Side-chain swaps in a minibinder against a serine-tRNA synthetase domain protein

An arginine stands at one end of a helical, lysine-rich site on the target, a serine-tRNA synthetase type 1 N-terminal domain-containing protein from the Microgenomates group. All structures and binding effects described here are computed rather than measured.

Target sequence: MDNNEKTGVDNHPMIILDLEKLIKNHISSIDRIKIELKKHREMLEDVFINDPTYKLHAEKAKEANKLKSSTKQQIARQPNVANLLSKVKGMREEVKGLEGALSDYLREYQRLSGVNEIEGEDGEVREIVYVAKLVKRSSRQVSKN

Starting minibinder, 69 residues: SMTSKEIVAEIARILEAGPNPDKAEVERLQKEYIDAFAEEENRGEAEGEEAREADYDFLFLVAKFQALQ

Structure prediction before any mutation:
């Protein structure tokens, strides 16, 4: 029994509902598999750390990493290094800002032109690629896992 | 326990909260960062450009805190 003849767009709501079901099912499957993956990763790590030789080496590596981190902190306190850190931070922030603006311009360019490629001044042709992301709305949680 | 990234965010918050940051807490968090980042490196969770940039953010905060003293 098909009621499409009662509205001009009856199939659009059914297609949207089907797509919504697929999205929800994929979210559930991804979440379930991520939990199982975490458990299996922990089991695998336990296998390695239960080996006495690997455990000894892992403990030595961790201690070396702590010393490396402590030394980097001491180096960062030197005035010339602090200045370089400040410059690096500023340039990273500028690049991120420019990338954000570029993303907005590319969206509008493709909307207006229908073209998904741009040749730069260097002669290199770059392809515009869009990525859809689904993220949880941030909330303040009292408990942690 | 806090991740290295969460520790960096907390240090930044403390240093921005006012003219007299809690120096003992910043020092505690700096020590806690050493342990957290070392563990993350040891587990292969602190790799790539994002991890390197986060570590540079931490080192910047170390230098900023030093300048306040």
């Amino acid at each position: 029994m098909d009621n499409n003849e009662k509205t001009g767009v009856d199939n659009h709501p059914m297609i949207i509902l089907d797509l919504e079901k697929l999205i929800k099912n994929h979210i559930s499957s991804i979440d379930r598999i991520k939990i199982e993956l975490k458990k299996h990763r922990e089991m695998l790590e336990d296998v390695f750390i239960n080996d006495p030789t690997y455990k000894l080496h892992a403990e030595k590596a961790k201690e070396a990493n702590k010393l490396k981190s402590s030394t980097k902190q001491q180096i960062a306190r030197q005035p010339n290094v602090a200045n370089l850190l400040s410059k690096v931070k500023g340039m990273r922030e500028e690049v991120k800002g420019l990338e954000g603006a570029l993303s907005d311009y590319l969206r509008e360019y493709q909307r207006l032109s229908g073209v998904n490629e741009i040749e730069g001044e260097d002669g290199e042709v770059r392809e515009i690629v869009y990525v859809a992301k689904l993220v949880k709305r941030s909330s303040r949680q009292v408990s942690k896992n | 326990s806090m991740t290295s990234k969460e520790i960096v965010a907390e240090i930044a918050r403390i240093l921005e909260a006012g003219p007299n940051p809690d120096k003992a807490e910043v020092e505690r968090l700096q020590k806690e960062y050493i342990d957290a980042f070392a563990e993350e490196e040891n587990r292969g969770e602190a790799e790539g450009e994002e991890a390197r940039e986060a570590d540079y953010d931490f080192l910047f905060l170390v230098a900023k805190f030093q300048a306040l003293q």

Each mutant is compared with the parent sequence, the best design up to that point. Swaps are always in the binder, whose second and third helices face the target.

The first mutant changes Asp35 to Gln and Phe58 to Asp. Asp35 forms a salt bridge with target Lys66, and Phe58 rests on target Gln73. The pair is computed to be strongly unfavorable, with no reliable bound arrangement. Losing either the charge pairing or the aromatic packing could be responsible.

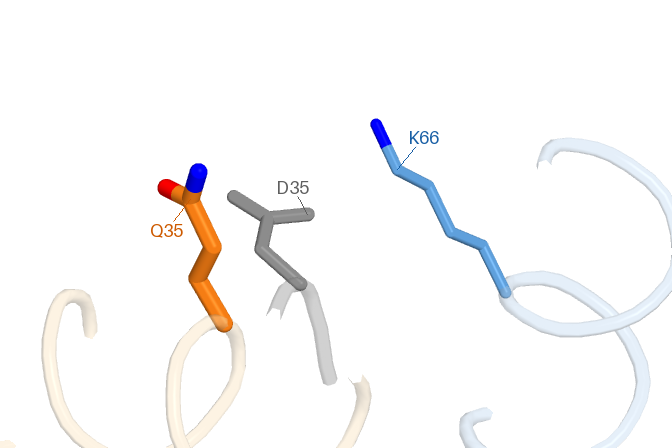
Asp35 to Gln near target Lys66, overlaid on the parent's pose, with the old side chain gray, the new one orange and target residues blue. Each close-up shows one of several predicted models, with close polar atoms joined by dashes; the text goes by what most predictions agree on, which may be fewer bonds.

Glu39 to Asp shortens a second-helix acid paired with target Lys62, while Gln66 to Ala trims a third-helix residue lying against target Arg77. The computed effect is favorable, and both swaps enter the parent sequence. Asp39 keeps the salt bridge and also packs against Lys62, which now pairs with binder Asp35 too. Ala66 still meets Arg77. The shorter acid may let the aspartates share the lysine, though neither swap is tested alone.

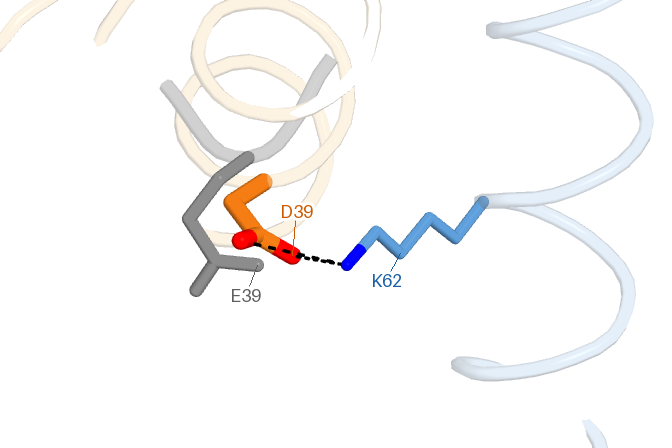
Glu39 to Asp beside target Lys62.

Ile7 to Thr, away from the interface in the first helix, comes with Glu41 to Gln. Glu41 touches target Asn65 and pairs with target Lys68. This mutant is computed to be favorable and becomes the parent sequence. Gln41 stays against Asn65 but gives up the salt bridge, so the contacts do not explain the gain.

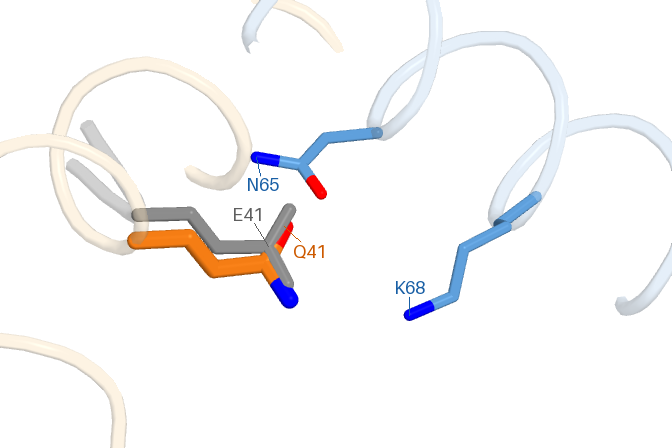
Glu41 to Gln with target Asn65 and Lys68.

The next mutant combines Asp35 to Asn, Glu53 to Asp and Phe60 to Met. On the target, Asp35 pairs with Lys62 and Lys66, Glu53 leans on Arg92, and Phe60 covers Ser86 and Lys89. The prediction is unfavorable. Asp53 gains a salt bridge to Arg92 and Met60 reaches target Leu85, but Asn35 has only a hydrogen bond to Lys62. Removing the charge between the lysines may outweigh those additions.

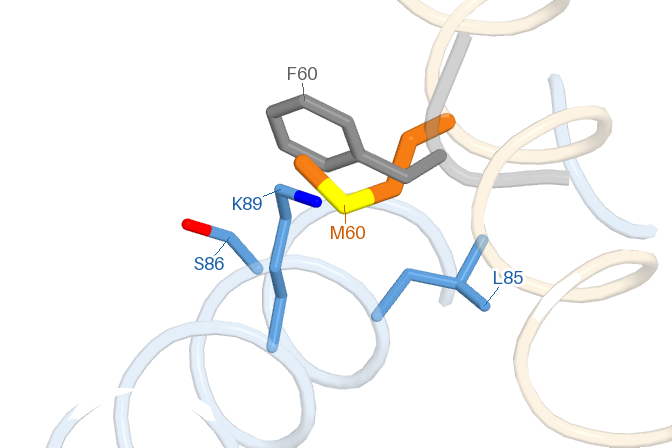
Phe60 to Met with target Leu85, Ser86 and Lys89.

Arg43 to Pro and Ala66 to Val replace residues that touch target Glu45 and Arg77, respectively. Together they are computed to be highly unfavorable, and the binder cannot be placed with confidence. Proline lacks a backbone amide hydrogen and may distort the second helix, while branched valine also suits helices less well than alanine.

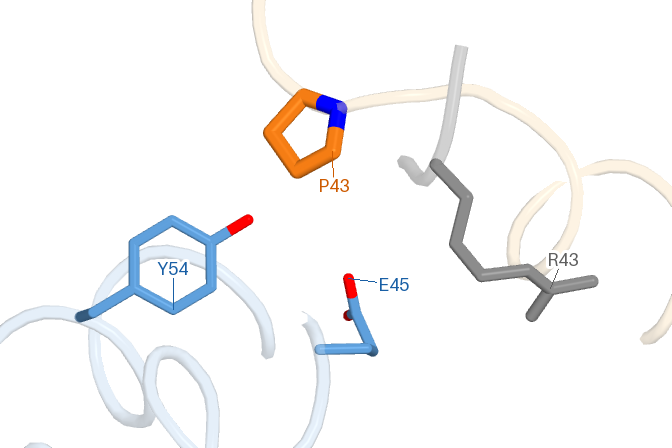
Arg43 to Pro, overlaid on the parent's pose, with target Glu45 and Tyr54.

Ala38 to Ser, Arg43 to Asn and Phe60 to Glu come together. Ala38 sits against target Asn65, Arg43 against target Glu45, and Phe60 against target Ser86 and Lys89. The calculation finds the set unfavorable. Ser38 adds a hydrogen bond to the backbone of target Lys66 and Glu60 pairs with Lys89, but Asn43 only grazes Glu45. The cost may lie in that weakened contact or in the lower helix preference of serine and asparagine.

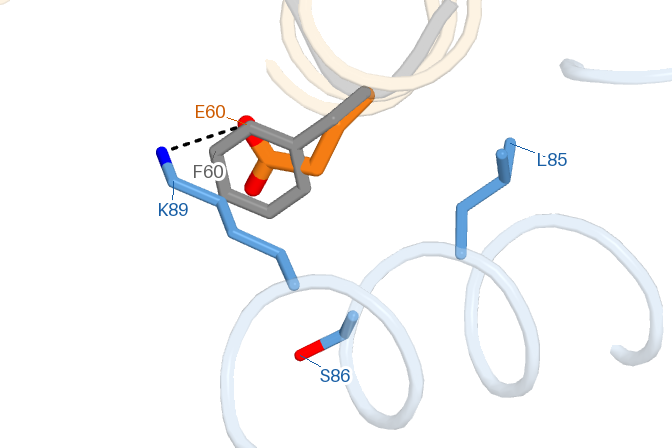
Phe60 to Glu with target Leu85, Ser86 and Lys89.

Phe60 to Glu is next joined by Glu16 to Asp and Tyr56 to Glu. Phe60 lies on target Ser86 and Lys89, Glu16 has no lasting target contact, and Tyr56 just brushes target Leu85, Val88 and Arg92. The combination is computed to be favorable, and all three swaps pass into the parent sequence. Glu56 forms a salt bridge with Arg92, as Glu60 does with Lys89. Acids probably suit this basic stretch better than aromatic rings, although the previous mutant shows that Glu60 does not guarantee a gain.

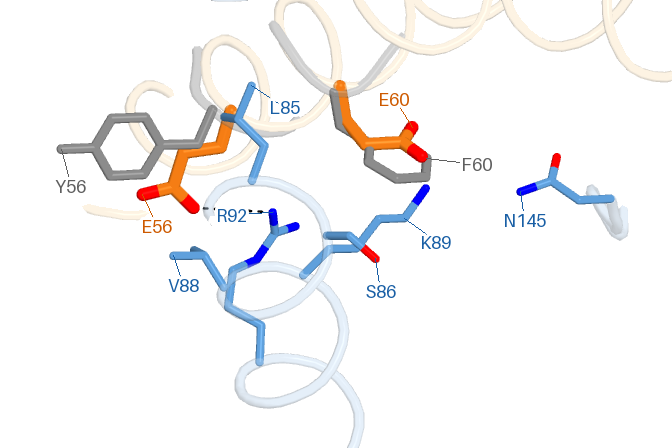
Phe60 to Glu and Tyr56 to Glu with target Leu85, Ser86, Val88, Lys89 and Arg92.

Glu53 to Pro accompanies Ala66 to Leu. In the current parent, Glu53 pairs with target Arg92 and Lys96, and Ala66 touches target Arg77. The predicted result is strongly unfavorable, and no dependable complex emerges. Proline removes the charge and may disturb the third helix, but leucine's share is unknown.

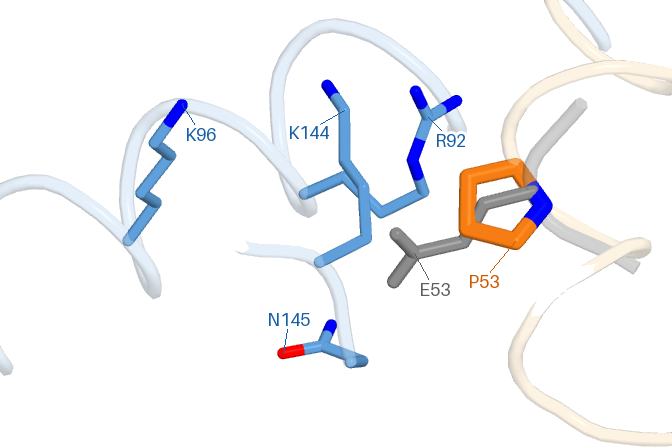
Glu53 to Pro with target Arg92 and Lys96.

Asp39 to Asn neutralizes a partner of target Lys62, and Lys64 to Asn alters a residue with no steady target contact. These swaps are computed to be unfavorable. Asn39 still lies against Lys62, with a hydrogen bond replacing the salt bridge. Since its shape hardly changes, the charge probably matters here.

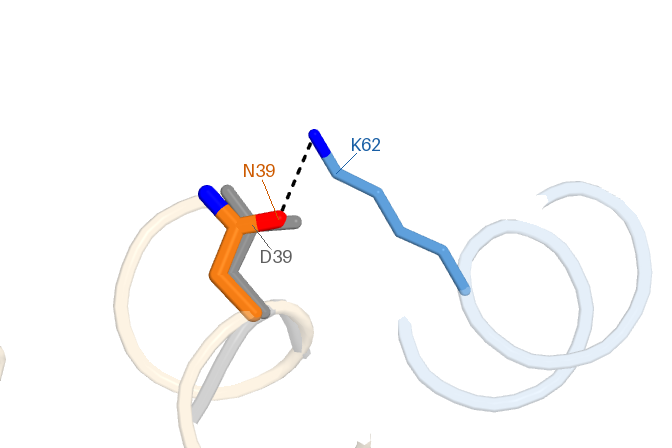
Asp39 to Asn beside target Lys62.

Another mutant carries Ile34 to Trp, Asp57 to Glu and Glu60 to Gln. Ile34 nestles among target Lys66, Ser69 and Ser70, while Asp57 pairs with target Arg92 and Glu60 with target Lys89. The computed outcome is unfavorable. Trp34 keeps the packing and adds a hydrogen bond to target Gln73, but neither Glu57 nor Gln60 makes a salt bridge. The extra contact apparently fails to offset the lost charge pairing.

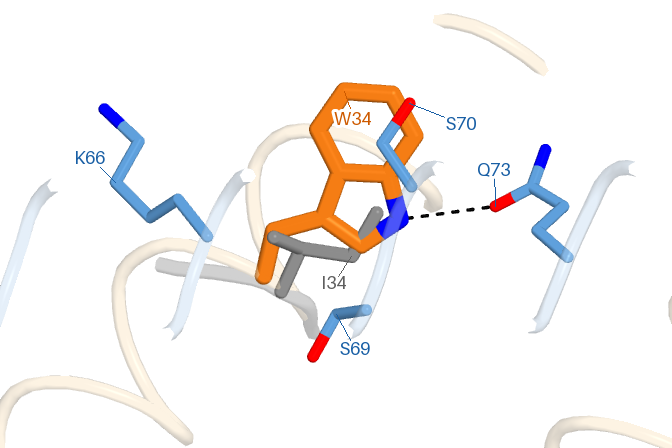
Ile34 to Trp with target Lys66, Ser69, Ser70 and Gln73.

Thr7 to Val lies outside the interface, and its companion, Ala66 to Glu, changes the residue resting on target Arg77. The pair is computed to be roughly neutral, so the parent sequence stays. Glu66 gains a salt bridge with Arg77, while binder Arg43 leaves target Glu45. An ion pair at the edge of the site may earn little when water solvates both partners well.

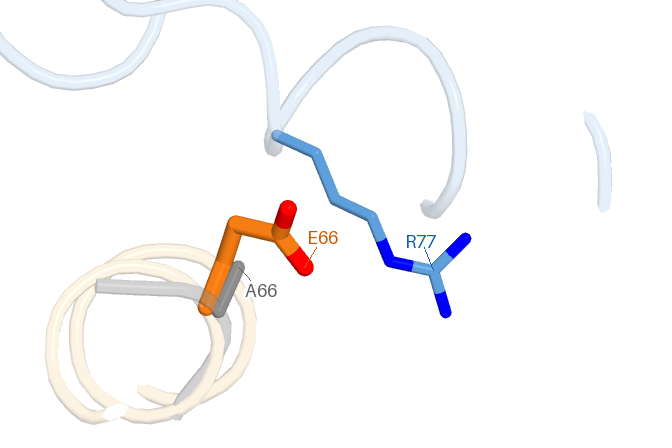
Ala66 to Glu beside target Arg77.

Ile34 to Phe and Ala38 to Leu enlarge neighbors on the second helix, the former touching target Lys66, Ser69 and Ser70 and the latter target Asn65. The prediction is strongly unfavorable. Both new side chains find packing, but binder Asp35 loses its salt bridges to target Lys62 and Lys66, and binder Gln30 loses its hydrogen bond to target Gln73. The added bulk may shift the helix away from these partners.

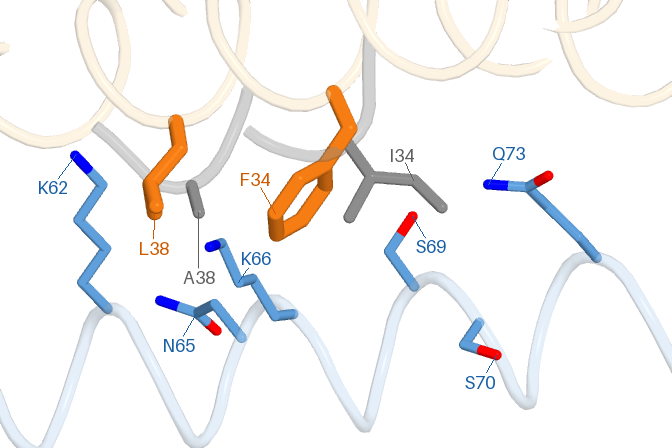
Ile34 to Phe and Ala38 to Leu with target Lys62, Asn65, Lys66, Ser69, Ser70 and Gln73.

Ala38 to Lys changes the residue facing target Asn65, and Leu59 to Ala shortens one seated among target Lys72, Ala76 and Leu85. This is computed to be very unfavorable, leaving the binder's position uncertain. Lys38 would bring bulk and positive charge near the target's lysines, and Ala59 would give up hydrophobic packing. Either could explain the result.

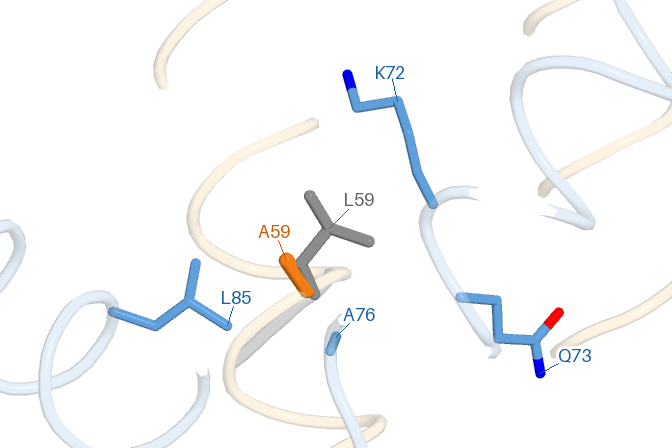
Leu59 to Ala, overlaid on the parent's pose, with target Lys72, Gln73, Ala76 and Leu85.

Glu53 to Ala replaces the acid paired with target Arg92 and Lys96, while Leu59 to Phe enlarges the residue on target Lys72, Ala76 and Leu85. The calculation shows essentially no change, and the parent sequence is kept. Ala53 touches Arg92 without salt bridges, and Phe59 extends its packing to target Ser69 and Gln73. Both swaps may be tolerated, or a gain may cancel a loss.

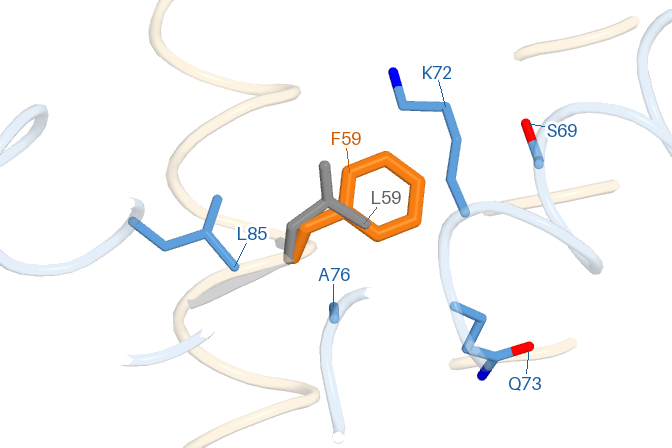
Leu59 to Phe with target Ser69, Lys72, Gln73, Ala76 and Leu85.

Asn42 to Glu is combined with Glu53 to Asp. Asn42 hydrogen-bonds to the backbone of target Ala58, and Glu53 pairs with target Arg92 and Lys96. The mutant is computed to be strongly unfavorable. Glu42 merely rests on Ala58, and Asp53 holds Arg92 but not Lys96. Binder Gln30 and Asp35 also lose their bonds to target Gln73 and Lys62, respectively. A plausible cause is that a carboxylate, unlike an amide, cannot donate a hydrogen bond to a backbone carbonyl.

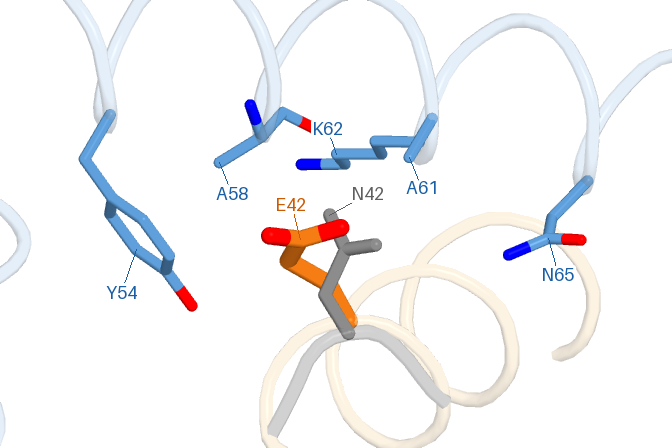
Asn42 to Glu with target Tyr54, Ala58, Ala61, Lys62 and Asn65.

Phe37 to Ala, Ala38 to Leu and Leu59 to Ile redistribute nonpolar bulk. Phe37 skims target Ser69, Ala38 meets target Asn65, and Leu59 sits on target Lys72, Ala76 and Leu85. Their computed effect is highly unfavorable, with no trustworthy placement of the binder. Crowding at position 38 is a reasonable suspect, though altered branching at 59 or loss of the ring at 37 may contribute.

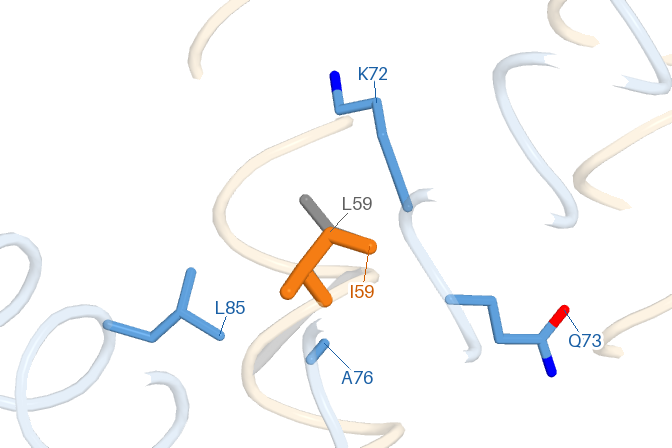
Leu59 to Ile, overlaid on the parent's pose, with target Lys72, Gln73, Ala76 and Leu85.

Ala46 to Gly affects a loop residue with no lasting target contact, and Glu53 to Asp shortens the partner of target Arg92 and Lys96. An unfavorable effect is computed. Asp53 pairs only with Arg92, probably being too short to reach Lys96 as well. Glycine may also loosen the loop.

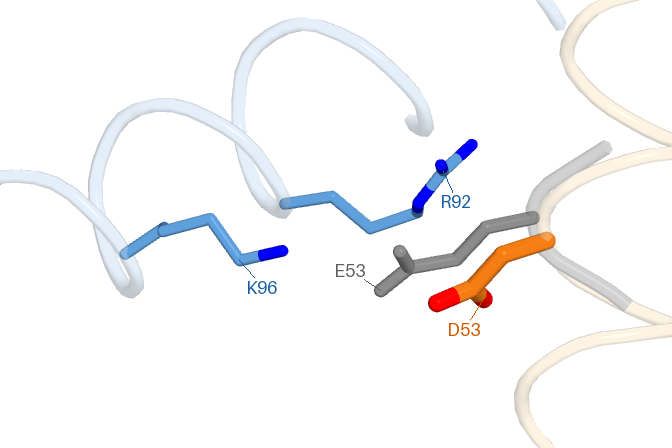
Glu53 to Asp with target Arg92 and Lys96.

Ala38 to Leu, Leu59 to Ser and Lys64 to Tyr make up the next mutant. Ala38 contacts target Asn65, Leu59 contacts target Lys72, Ala76 and Leu85, and Lys64 has no regular target partner. The set is computed to be very unfavorable and gives no convincing bound structure. Small, polar serine probably cannot replace leucine's packing, and Leu38 may again crowd the second helix.

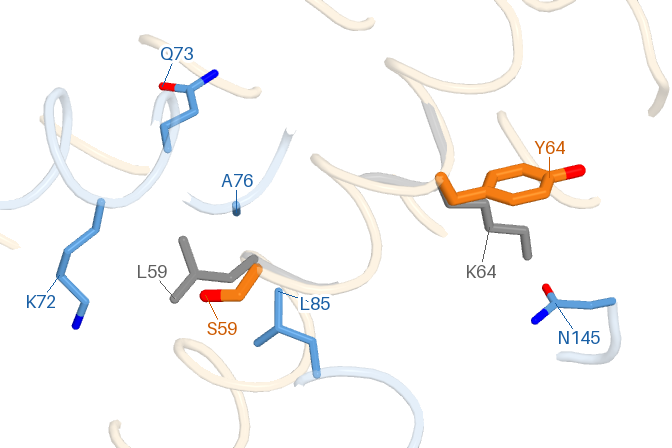
Leu59 to Ser and Lys64 to Tyr, overlaid on the parent's pose, with target Lys72, Gln73, Ala76, Leu85 and Asn145.

Asp16 to Glu, away from the target, is tried with Asn42 to Glu and Glu53 to Asp. Asn42 bonds to the backbone of target Ala58, and Glu53 to target Arg92 and Lys96. The calculation comes out strongly unfavorable. The bonds to Ala58 and Lys96 disappear, as do those from binder Gln30 to target Gln73 and binder Asp35 to target Lys62. Both Glu42 mutants fare much worse, whereas Asp53 alongside Gly46 costs less, which points to position 42 as the larger problem.

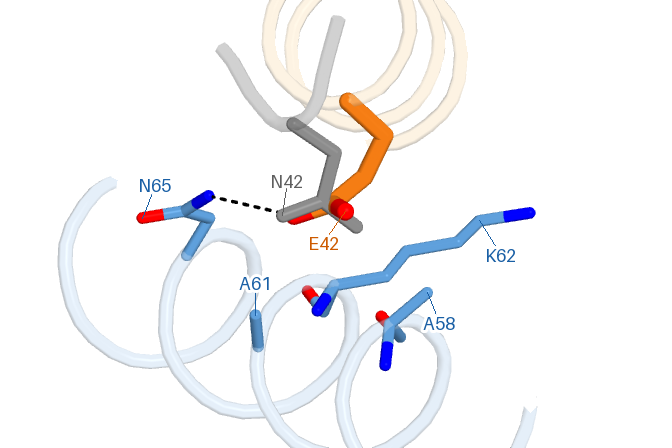
Asn42 to Glu with target Ala58, Ala61, Lys62 and Asn65.

The best design overall carries Ile7 to Thr, Glu16 to Asp, Glu39 to Asp, Glu41 to Gln, Tyr56 to Glu, Phe60 to Glu and Gln66 to Ala. It is computed to be far more favorable than the start, and its interface is predicted with confidence.

Final sequence: SMTSKETVAEIARILDAGPNPDKAEVERLQKEYIDAFADEQNRGEAEGEEAREADEDFLELVAKFAALQ

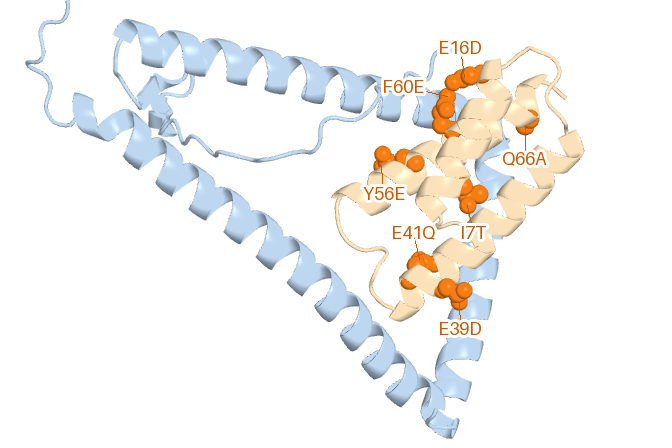
The final complex, with the target pale blue, the binder pale orange and side chains that differ from the start as orange spheres.

The predictions favor a binder that meets this target's positive charges with well-placed acids. On the second helix, Asp35 pairs with target Lys62 and Lys66, and Asp39 shares Lys62. On the third, Glu53, Glu56 and Asp57 surround target Arg92, with Glu53 also reaching target Lys96, while Asp55 meets target Lys72 and Glu60 meets target Lys89. Not every salt bridge appears necessary, since neutral glutamine serves at binder position 41 and alanine is enough at 66.

Among these charges, the predictions favor isoleucine at binder position 34, a small alanine at 38, a hydrogen-bond donor such as asparagine at 42, and a large hydrophobic residue, leucine or possibly phenylalanine, at 59. Because the swaps all come in groups, these preferences are inferences. They argue against neutralizing Asp35 or Asp39, adding bulk at 38, placing an acid at 42, shortening Glu53 to Asp, shrinking Leu59, or putting proline in the contacting helices.